# Substitutions in a minibinder against a bacterial 2Fe-2S ferredoxin-type protein

Target, a bacterial 2Fe-2S ferredoxin-type domain-containing protein: MTVEVPVGTSMLDALQAAGVEIMYDCLRGECGLCRVRILQADGPVDHRDVFLSPRQRAEGRQMCACVSRIAGPGVTIDC

Starting 74-residue minibinder: GVRIRLREEEGFAFFRGLSADQAERAFLELIELAATSERMRRHYERDFERFRGGSLRKRRAYLRQLYNNVRAAQ

In silico complex, binder last:
Amino acid sequence: MTVEVPVGTSMLDALQAAGVEIMYDCLRGECGLCRVRILQADGPVDHRDVFLSPRQRAEGRQMCACVSRIAGPGVTIDC
Amino acid sequence: GVRIRLREEEGFAFFRGLSADQAERAFLELIELAATSERMRRHYERDFERFRGGSLRKRRAYLRQLYNNVRAAQ
């Protein structure tokens, strides 16, 4: 399944609009409930959360879908 | 825009076959592993209530997300 994320729309919102159930609460990158596991990314993660450690951000294996973005054309997530 | 590709990893396949009661117990056990703070615990407990009230599809999705959060904490 593939989900398009329009400009100005978060990954979380696009996933929900496509009918993919995702846990969330704060929507501000503070609680970590919207974390998704990244299997492959076509560019670096633009981490905008305040939840992940610097090490977790550098590893590029997860992101907070509510606020963070991919600087690239696509991303594969475990969902 | 970005294109999101969805792929289910093999590690979650075990949870796909659980009964409702088994899934409920698994969710509670995973909360204990995933919650690294009292704040996180309260958020997961709130989501557990959503999980219990949800369809099988919603329950699977929440359980997968929680399982992946435990893996990320390892």
């Amino acid at each position: 399944m593939t989900v398009e994320v329009p400009v100005g729309t978060s990954m979380l919102d696009a996933l929900q609009a496509a009918g993919v159930e995702i846990m969330y609460d704060c929507l501000r990158g503070e609680c970590g409930l919207c974390r998704v596991r990244i299997l492959q990314a076509d560019g670096p993660v633009d981490h905008r959360d305040v939840f992940l450690s610097p090490r977790q951000r550098a590893e590029g294996r997860q992101m907070c879908a509510c606020v963070s973005r991919i600087a690239g054309p696509g991303v594969t997530i475990d969902c | 825009g970005v294109r999101i590709r969805l792929r289910e990893e093999e590690g979650f396949a075990f949870f796909r076959g659980l009964s409702a009661d088994q899934a409920e117990r698994a969710f509670l056990e995973l909360i204990e592993l995933a919650a690294t703070s009292e704040r996180m615990r309260r958020h997961y407990e709130r989501d557990f209530e959503r999980f219990r009230g949800g369809s099988l599809r919603k329950r699977r999705a929440y359980l997968r997300q929680l399982y992946n959060n435990v893996r990320a904490a390892q």

The site has two parts. The binder's N-terminal strand lies between target segments Met1–Val5 and Pro73–Cys79, while its second and third helices cover target Gly19–Asp25 and Cys31–Arg37. All structures and binding effects described here are computed, and none has been measured. Each variant carries substitutions in the binder and is compared with the current lead, initially the starting design.

## 1. Arg57Phe/Arg64Asn

Arg57Phe/Arg64Asn is predicted to diminish binding sharply. In the lead, these third-helix arginines hydrogen-bond to the target backbone at Gly19 and Cys79, respectively. Phenylalanine has no side-chain donor and asparagine has less reach, so both bonds may be lost, but the variant cannot be placed reliably.

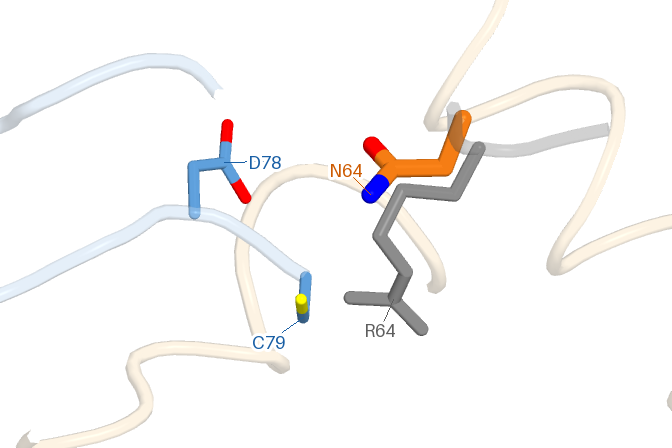
Arg64Asn near target Asp78 and Cys79, with the old side chain gray, the new one orange and target residues blue. Throughout, dashed lines are the polar contacts of just the one model drawn; some don't hold up in repeat predictions, and the text doesn't count them.

## 2. Gly1Pro/Ile4Val

A large loss of binding is predicted for Gly1Pro/Ile4Val. Binder Gly1 only grazes the target, whereas Ile4, on the strand, sits against target Val5, Met11, Leu15, Val75 and Ile77. Proline stiffens the terminus and valine removes one carbon, but with the binding mode uncertain, neither can be singled out.

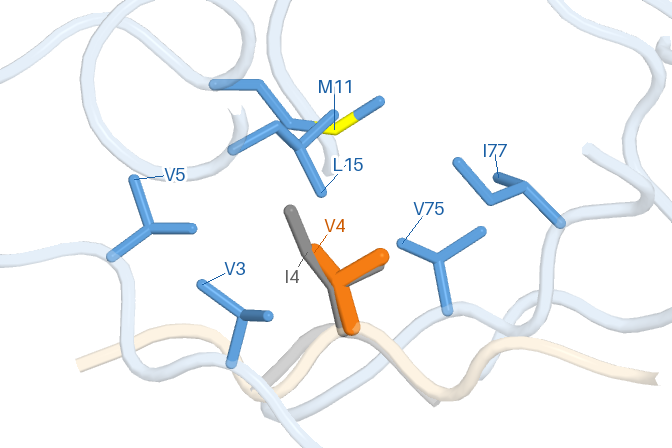
Ile4Val among target Val3, Val5, Met11, Leu15, Val75 and Ile77.

## 3. Ala61Lys

Ala61Lys is predicted to diminish binding. Binder Ala61, in the third helix, rests against target Glu21. Although lysine could in principle pair with that acid, no dependable complex emerges. A long, charged side chain may fit poorly among the nonpolar target residues nearby.

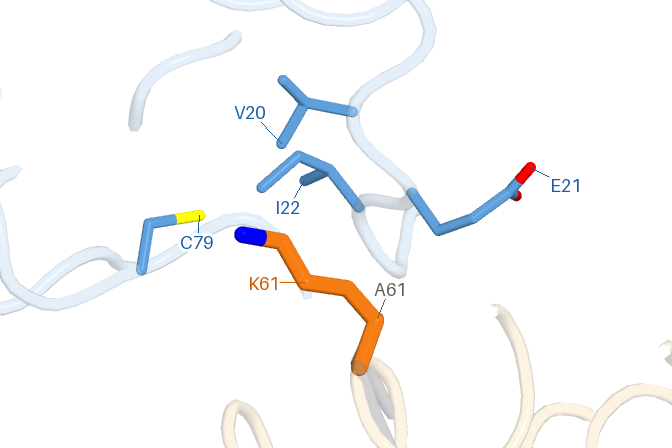
Ala61Lys overlaid on the earlier pose, near target Val20, Glu21, Ile22 and Cys79.

## 4. Val2Pro/Ile4Val

Val2Pro/Ile4Val is predicted to boost binding and becomes the current lead. Binder Pro2 keeps the backbone hydrogen bond to target Val5 and leans on target Ile70 instead of Gly74. Binder Val4 retains isoleucine's nonpolar partners except target Val5. Elsewhere, binder Leu6 gains contact with target Val20, and binder Arg3 loses its salt bridge to target Glu4.

Proline may preorganize the entry to the strand. Since variant 2 also carries Val4, the difference between the two lies at binder positions 1 and 2.

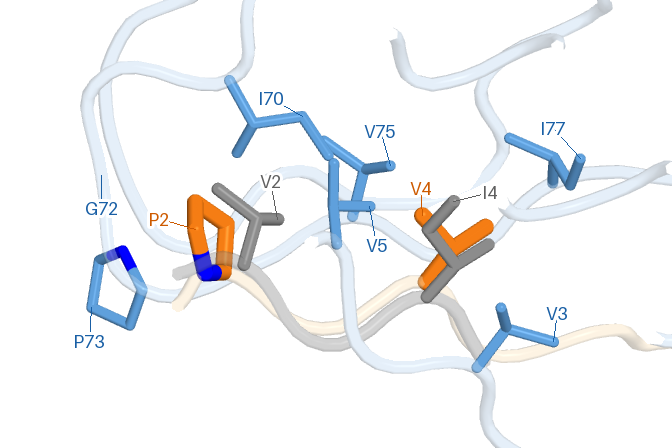
Val2Pro and Ile4Val beside target Val3, Val5, Ile70, Val75 and Ile77.

## 5. Leu6Tyr/Arg39Val

With Leu6Tyr/Arg39Val, predicted binding falls steeply. The lead's Leu6 nestles against target Met1, Val20 and Ile77, and its second-helix Arg39 forms a salt bridge with target Glu30. Tyrosine may crowd the first site and valine cannot form the bridge, though no trustworthy structure is available to confirm either effect.

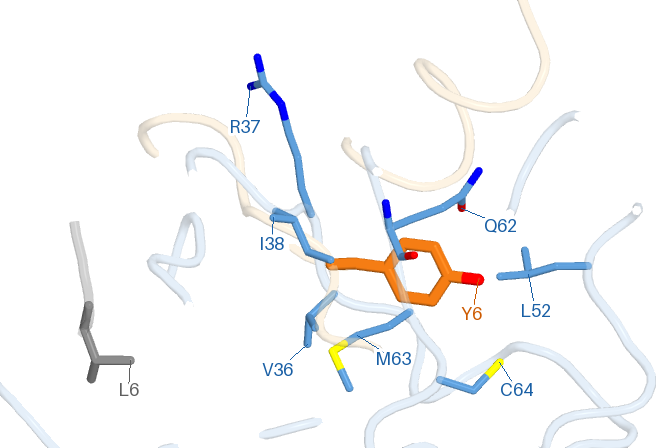
Leu6Tyr overlaid on the earlier pose, with target Val36, Arg37, Ile38 and Leu52 among the residues drawn.

## 6. Arg5Met/Glu8Ile

Arg5Met/Glu8Ile is expected to diminish binding greatly, and its placement is unresolved. Binder Arg5 projects from the strand to form a salt bridge with target Asp42 and a hydrogen bond with target Thr76, which methionine cannot reproduce. Binder Glu8, in the following loop, makes only marginal contact, so arginine's removal is the likelier cause.

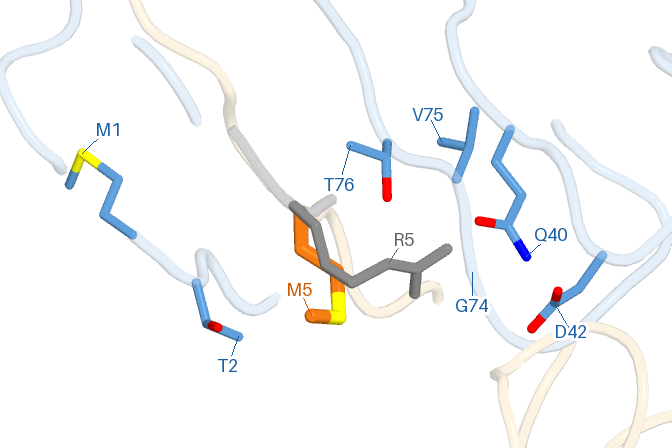
Arg5Met near target Gln40, Asp42 and Thr76.

## 7. Leu56Pro

Leu56Pro is predicted to boost binding and is carried forward. Neither residue touches the target consistently, so contacts do not explain the gain. Proline is often well suited to the beginning of a helix and may steady the binder's third helix here.

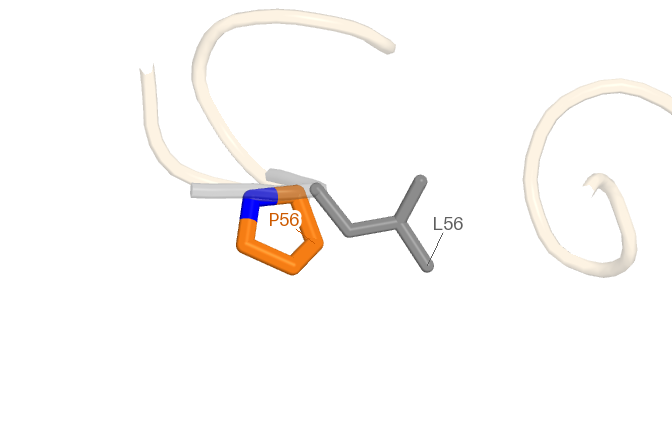
Leu56Pro, with no target residue close enough to be drawn.

## 8. Arg3Ile/Glu9Pro/Arg50Asp/Arg57Lys

Predicted binding drops markedly with Arg3Ile/Glu9Pro/Arg50Asp/Arg57Lys. In the lead, Arg3 lies against target Thr2, the Glu9 backbone bonds to target Asp78, and Arg50 and Arg57 bond to the target backbone at Tyr24 and Gly19. Proline lacks a backbone NH, and Asp50 could repel target Asp25. The variant has no well-defined pose, and the four effects cannot be separated.

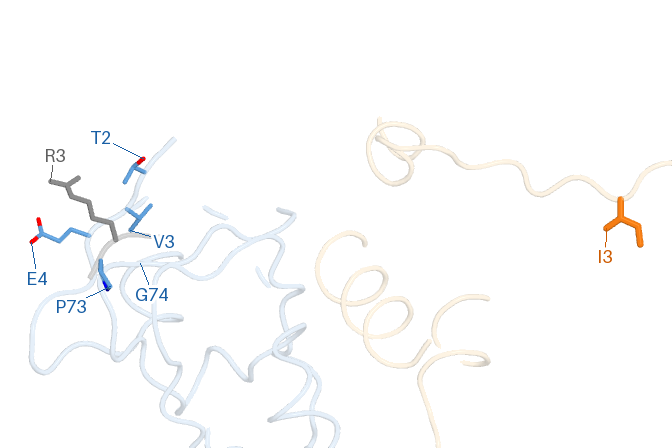
Arg3Ile overlaid on the earlier pose, near target Thr2, Glu4 and Pro73.

## 9. Val4Tyr/Gln65Tyr

Val4Tyr/Gln65Tyr is predicted to diminish binding severely. Binder Val4 occupies a nonpolar pocket, while Gln65, in the third helix, hydrogen-bonds to the target backbone at Met23, Leu33 and Arg35. Tyrosine may overfill the pocket and cannot mimic glutamine's amide, although no reliable complex is obtained.

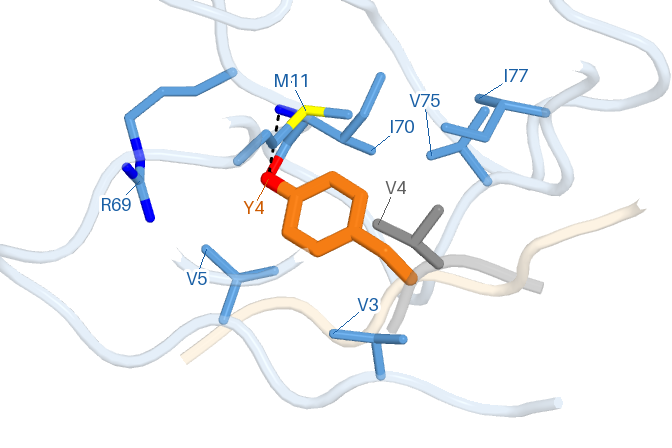
Val4Tyr among target Val3, Val5, Met11, Ile70, Val75 and Ile77.

## 10. Val4Ala/Arg5Val/Phe12Asn/Ala61Lys

For Val4Ala/Arg5Val/Phe12Asn/Ala61Lys, the prediction is much weaker binding. The backbone bonds at binder positions 4 and 5 survive, but Ala4 loses valine's nonpolar contacts, and Val5 loses arginine's polar links to target Asp42 and Thr76. Binder Lys61 only brushes target Glu21. A new hydrogen bond from binder loop residue Asn12 to target Asp78 apparently cannot compensate, suggesting that strand pairing needs side-chain support.

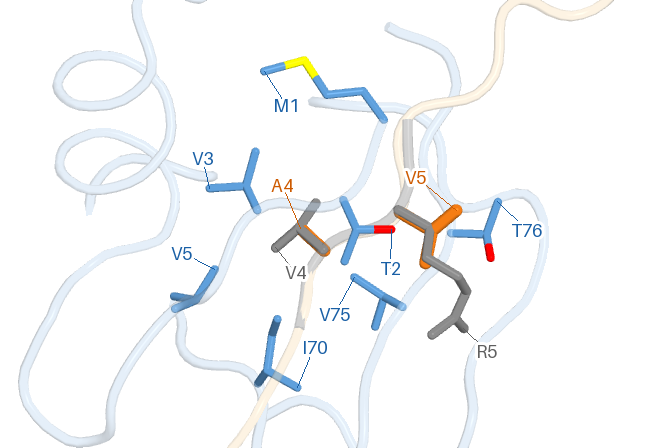
Val4Ala and Arg5Val beside target Val3, Val5, Val75 and Thr76.

## 11. Arg3Leu/Arg5Gln/Leu6Met/Arg50Phe

Arg3Leu/Arg5Gln/Leu6Met/Arg50Phe is predicted to diminish binding substantially, leaving the docking uncertain. It removes three binder arginines, including the partners of target Asp42 and Tyr24, and puts a more flexible chain against target Met1, Val20 and Ile77. Losing positive charge beside target acids may contribute.

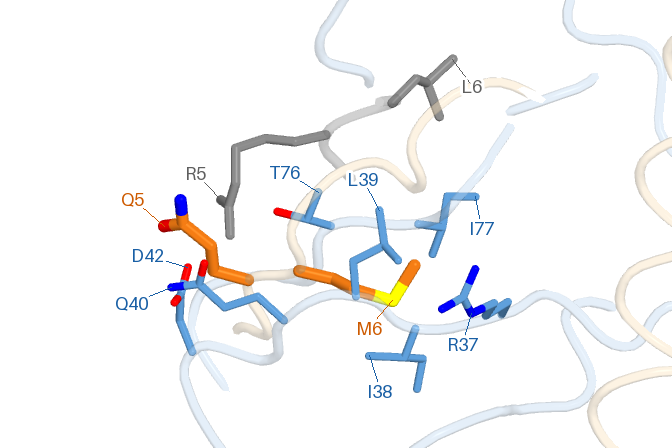
Arg5Gln and Leu6Met overlaid on the earlier pose, near target Leu39, Asp42, Thr76 and Ile77.

## 12. Pro2Leu/Arg5Met/Leu6Tyr/Asn68Tyr

Modelled binding is far weaker for Pro2Leu/Arg5Met/Leu6Tyr/Asn68Tyr. The variant repeats two unfavorable-looking strand substitutions and gives up the proline beside target Ile70. It also replaces binder Asn68, which touches target Arg37 and hydrogen-bonds to target Asp78, with a bulky ring. No convincing arrangement results, and the cause remains open.

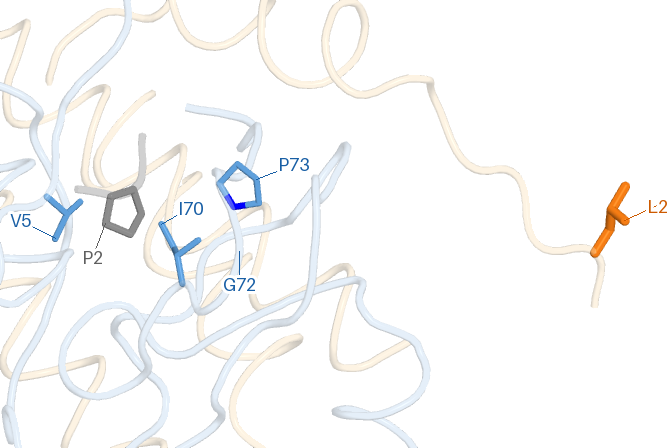
Pro2Leu overlaid on the earlier pose, near target Val5, Ile70, Gly72 and Pro73.

## 13. Gly1Tyr/Arg7Tyr

Gly1Tyr/Arg7Tyr is predicted to diminish binding. Binder Tyr1 lies against target Glu4, Val5 and Pro6, but loses glycine's backbone bond to Glu4. Binder Tyr7 preserves strand pairing and contact with target Leu39 while leaving target Thr76. Binder Arg5 also loses its polar links to target Asp42 and Thr76, which may outweigh the salt bridges gained elsewhere.

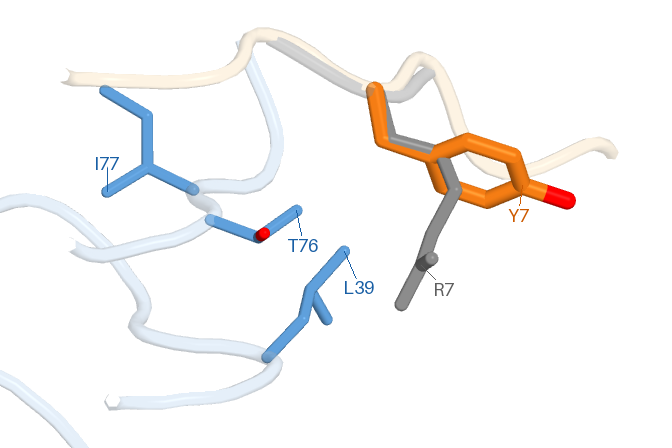
Arg7Tyr near target Leu39, Thr76 and Ile77.

## 14. Asn69Gln

A boost in binding is predicted for Asn69Gln, which becomes the current lead. Binder Asn69, in the third helix, simply rests on target Arg35. Glutamine keeps that contact and adds hydrogen bonds to the target backbone at Leu33 and Arg35. The extra methylene appears to supply the needed reach, outweighing a lost salt bridge between binder Arg64 and target Asp78.

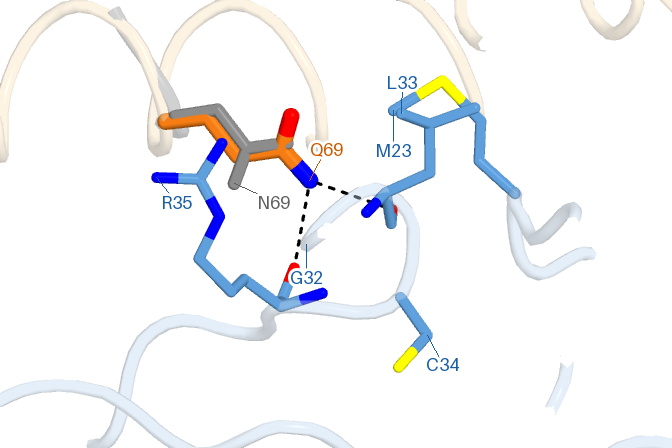
Asn69Gln beside target Gly32, Leu33, Cys34 and Arg35.

## 15. Gln65Asn

Gln65Asn is predicted to diminish binding sharply. The shorter amide still bonds to the backbone of target Arg35, but loses the bonds to target Met23 and Leu33 and the contact with target Ile22. Glutamine's length seems necessary to bridge these two target segments.

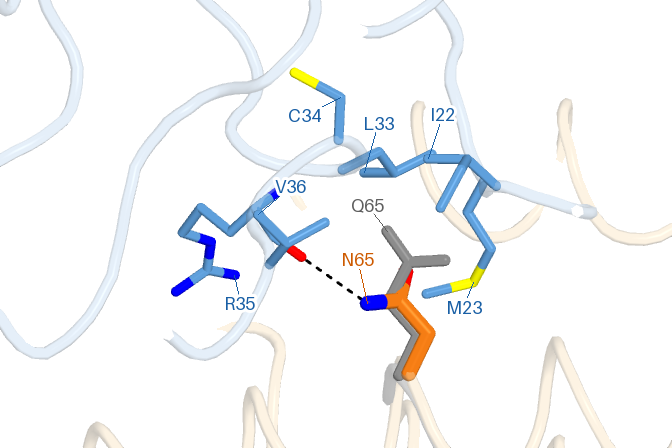
Gln65Asn among target Ile22, Met23, Leu33 and Arg35.

## 16. Asp47Ala/Tyr62Gln

Asp47Ala/Tyr62Gln is predicted to boost binding, and both substitutions are retained. Binder Ala47, in the second helix, keeps contact with target Met23 but not Leu33, and binder Tyr44 now also meets that methionine. Binder Gln62 preserves tyrosine's contacts with target Ile22 and Met23 and adds a hydrogen bond to the target Glu21 backbone. This bond, the removal of charge from a nonpolar patch, or both may account for the gain.

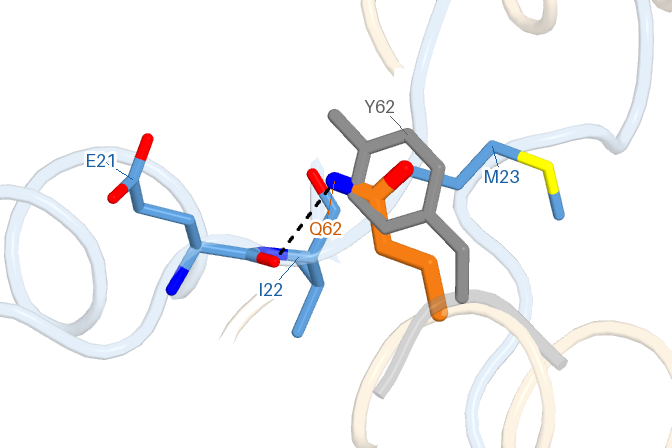
Tyr62Gln beside target Glu21, Ile22 and Met23.

## 17. Lys58Thr

Lys58Thr leaves predicted binding essentially unchanged and is not adopted. Binder Lys58, in the third helix, forms a salt bridge with target Glu21, which threonine scarcely reaches. The bridge therefore seems to contribute little, perhaps because water competes for both charges.

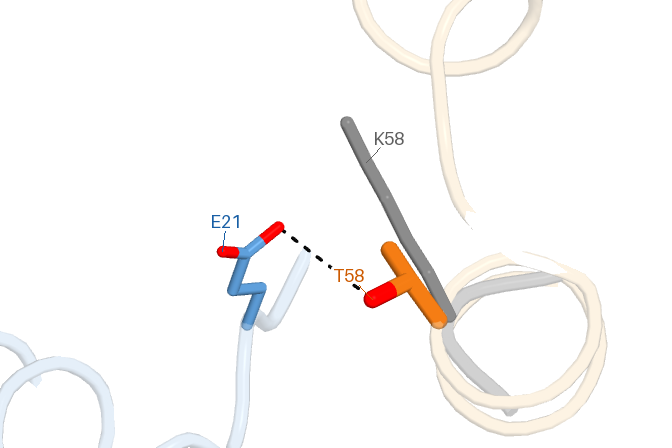
Lys58Thr beside target Glu21.

## 18. Glu9Ser/Glu10Pro/Ala26Val/Ala61Ile

Binding is expected to be boosted by Glu9Ser/Glu10Pro/Ala26Val/Ala61Ile, and all four are kept. Binder Ser9 retains the backbone bond to target Asp78 and adds a side-chain bond, while removing a negative charge near that acid. Binder Ile61 packs against target Val20, Ile22 and Cys79, where alanine made little contact. Binder Pro10 and Val26 have no persistent target partners. The new contacts plausibly explain the gain, though no substitution is isolated.

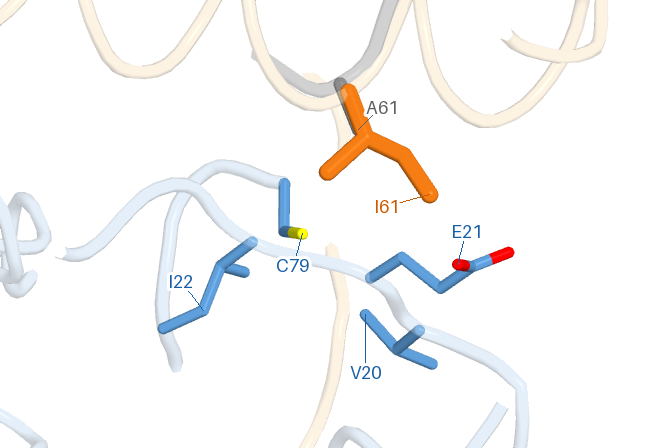
Ala61Ile among target Val20, Glu21, Ile22 and Cys79.

## The final design and what the target favors

Variant 18 is the best design overall, with a confidently modelled interface and far stronger predicted binding than the start.

Final sequence: GPRVRLRESPGFAFFRGLSADQAERVFLELIELAATSERMRRHYERAFERFRGGSPRKRRIQLRQLYNQVRAAQ

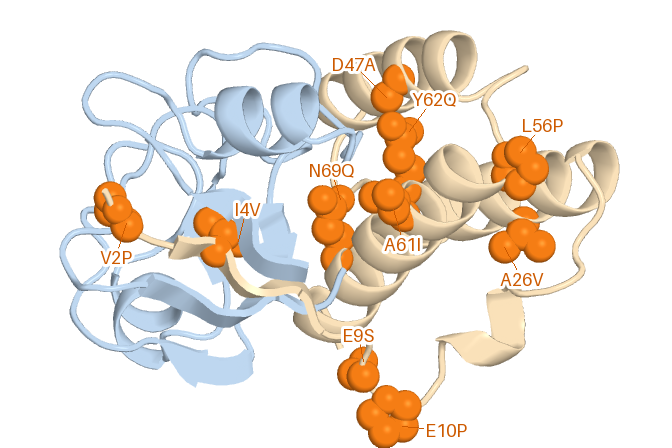
The final complex, with the target pale blue, the binder pale orange and side chains that differ from the start as orange spheres.

The predictions favor a binder strand that pairs with both target termini and is supported by its side chains. This means medium-sized aliphatic residues at binder positions 4 and 6, and arginine at position 5 for target Asp42 and Thr76. Variants with tyrosine at 4 or 6, alanine at 4, or a neutral residue at 5 all fare poorly, although each carries other substitutions.

On the helical face, the clearest preference is for glutamine at binder positions 65 and 69, where it reaches target backbone groups that asparagine misses. Less directly, the predictions favor glutamine at 62, isoleucine at 61, alanine at 47 and serine at 9. Proline suits position 56 and appears compatible with position 2.

The models argue against lysine at binder position 61, shortened amides at 65 and 69, and bulky rings along the strand. Binder Arg50, Arg57 and Arg64 are prudently retained, though none is tested alone, whereas the salt bridge to target Glu21 appears dispensable.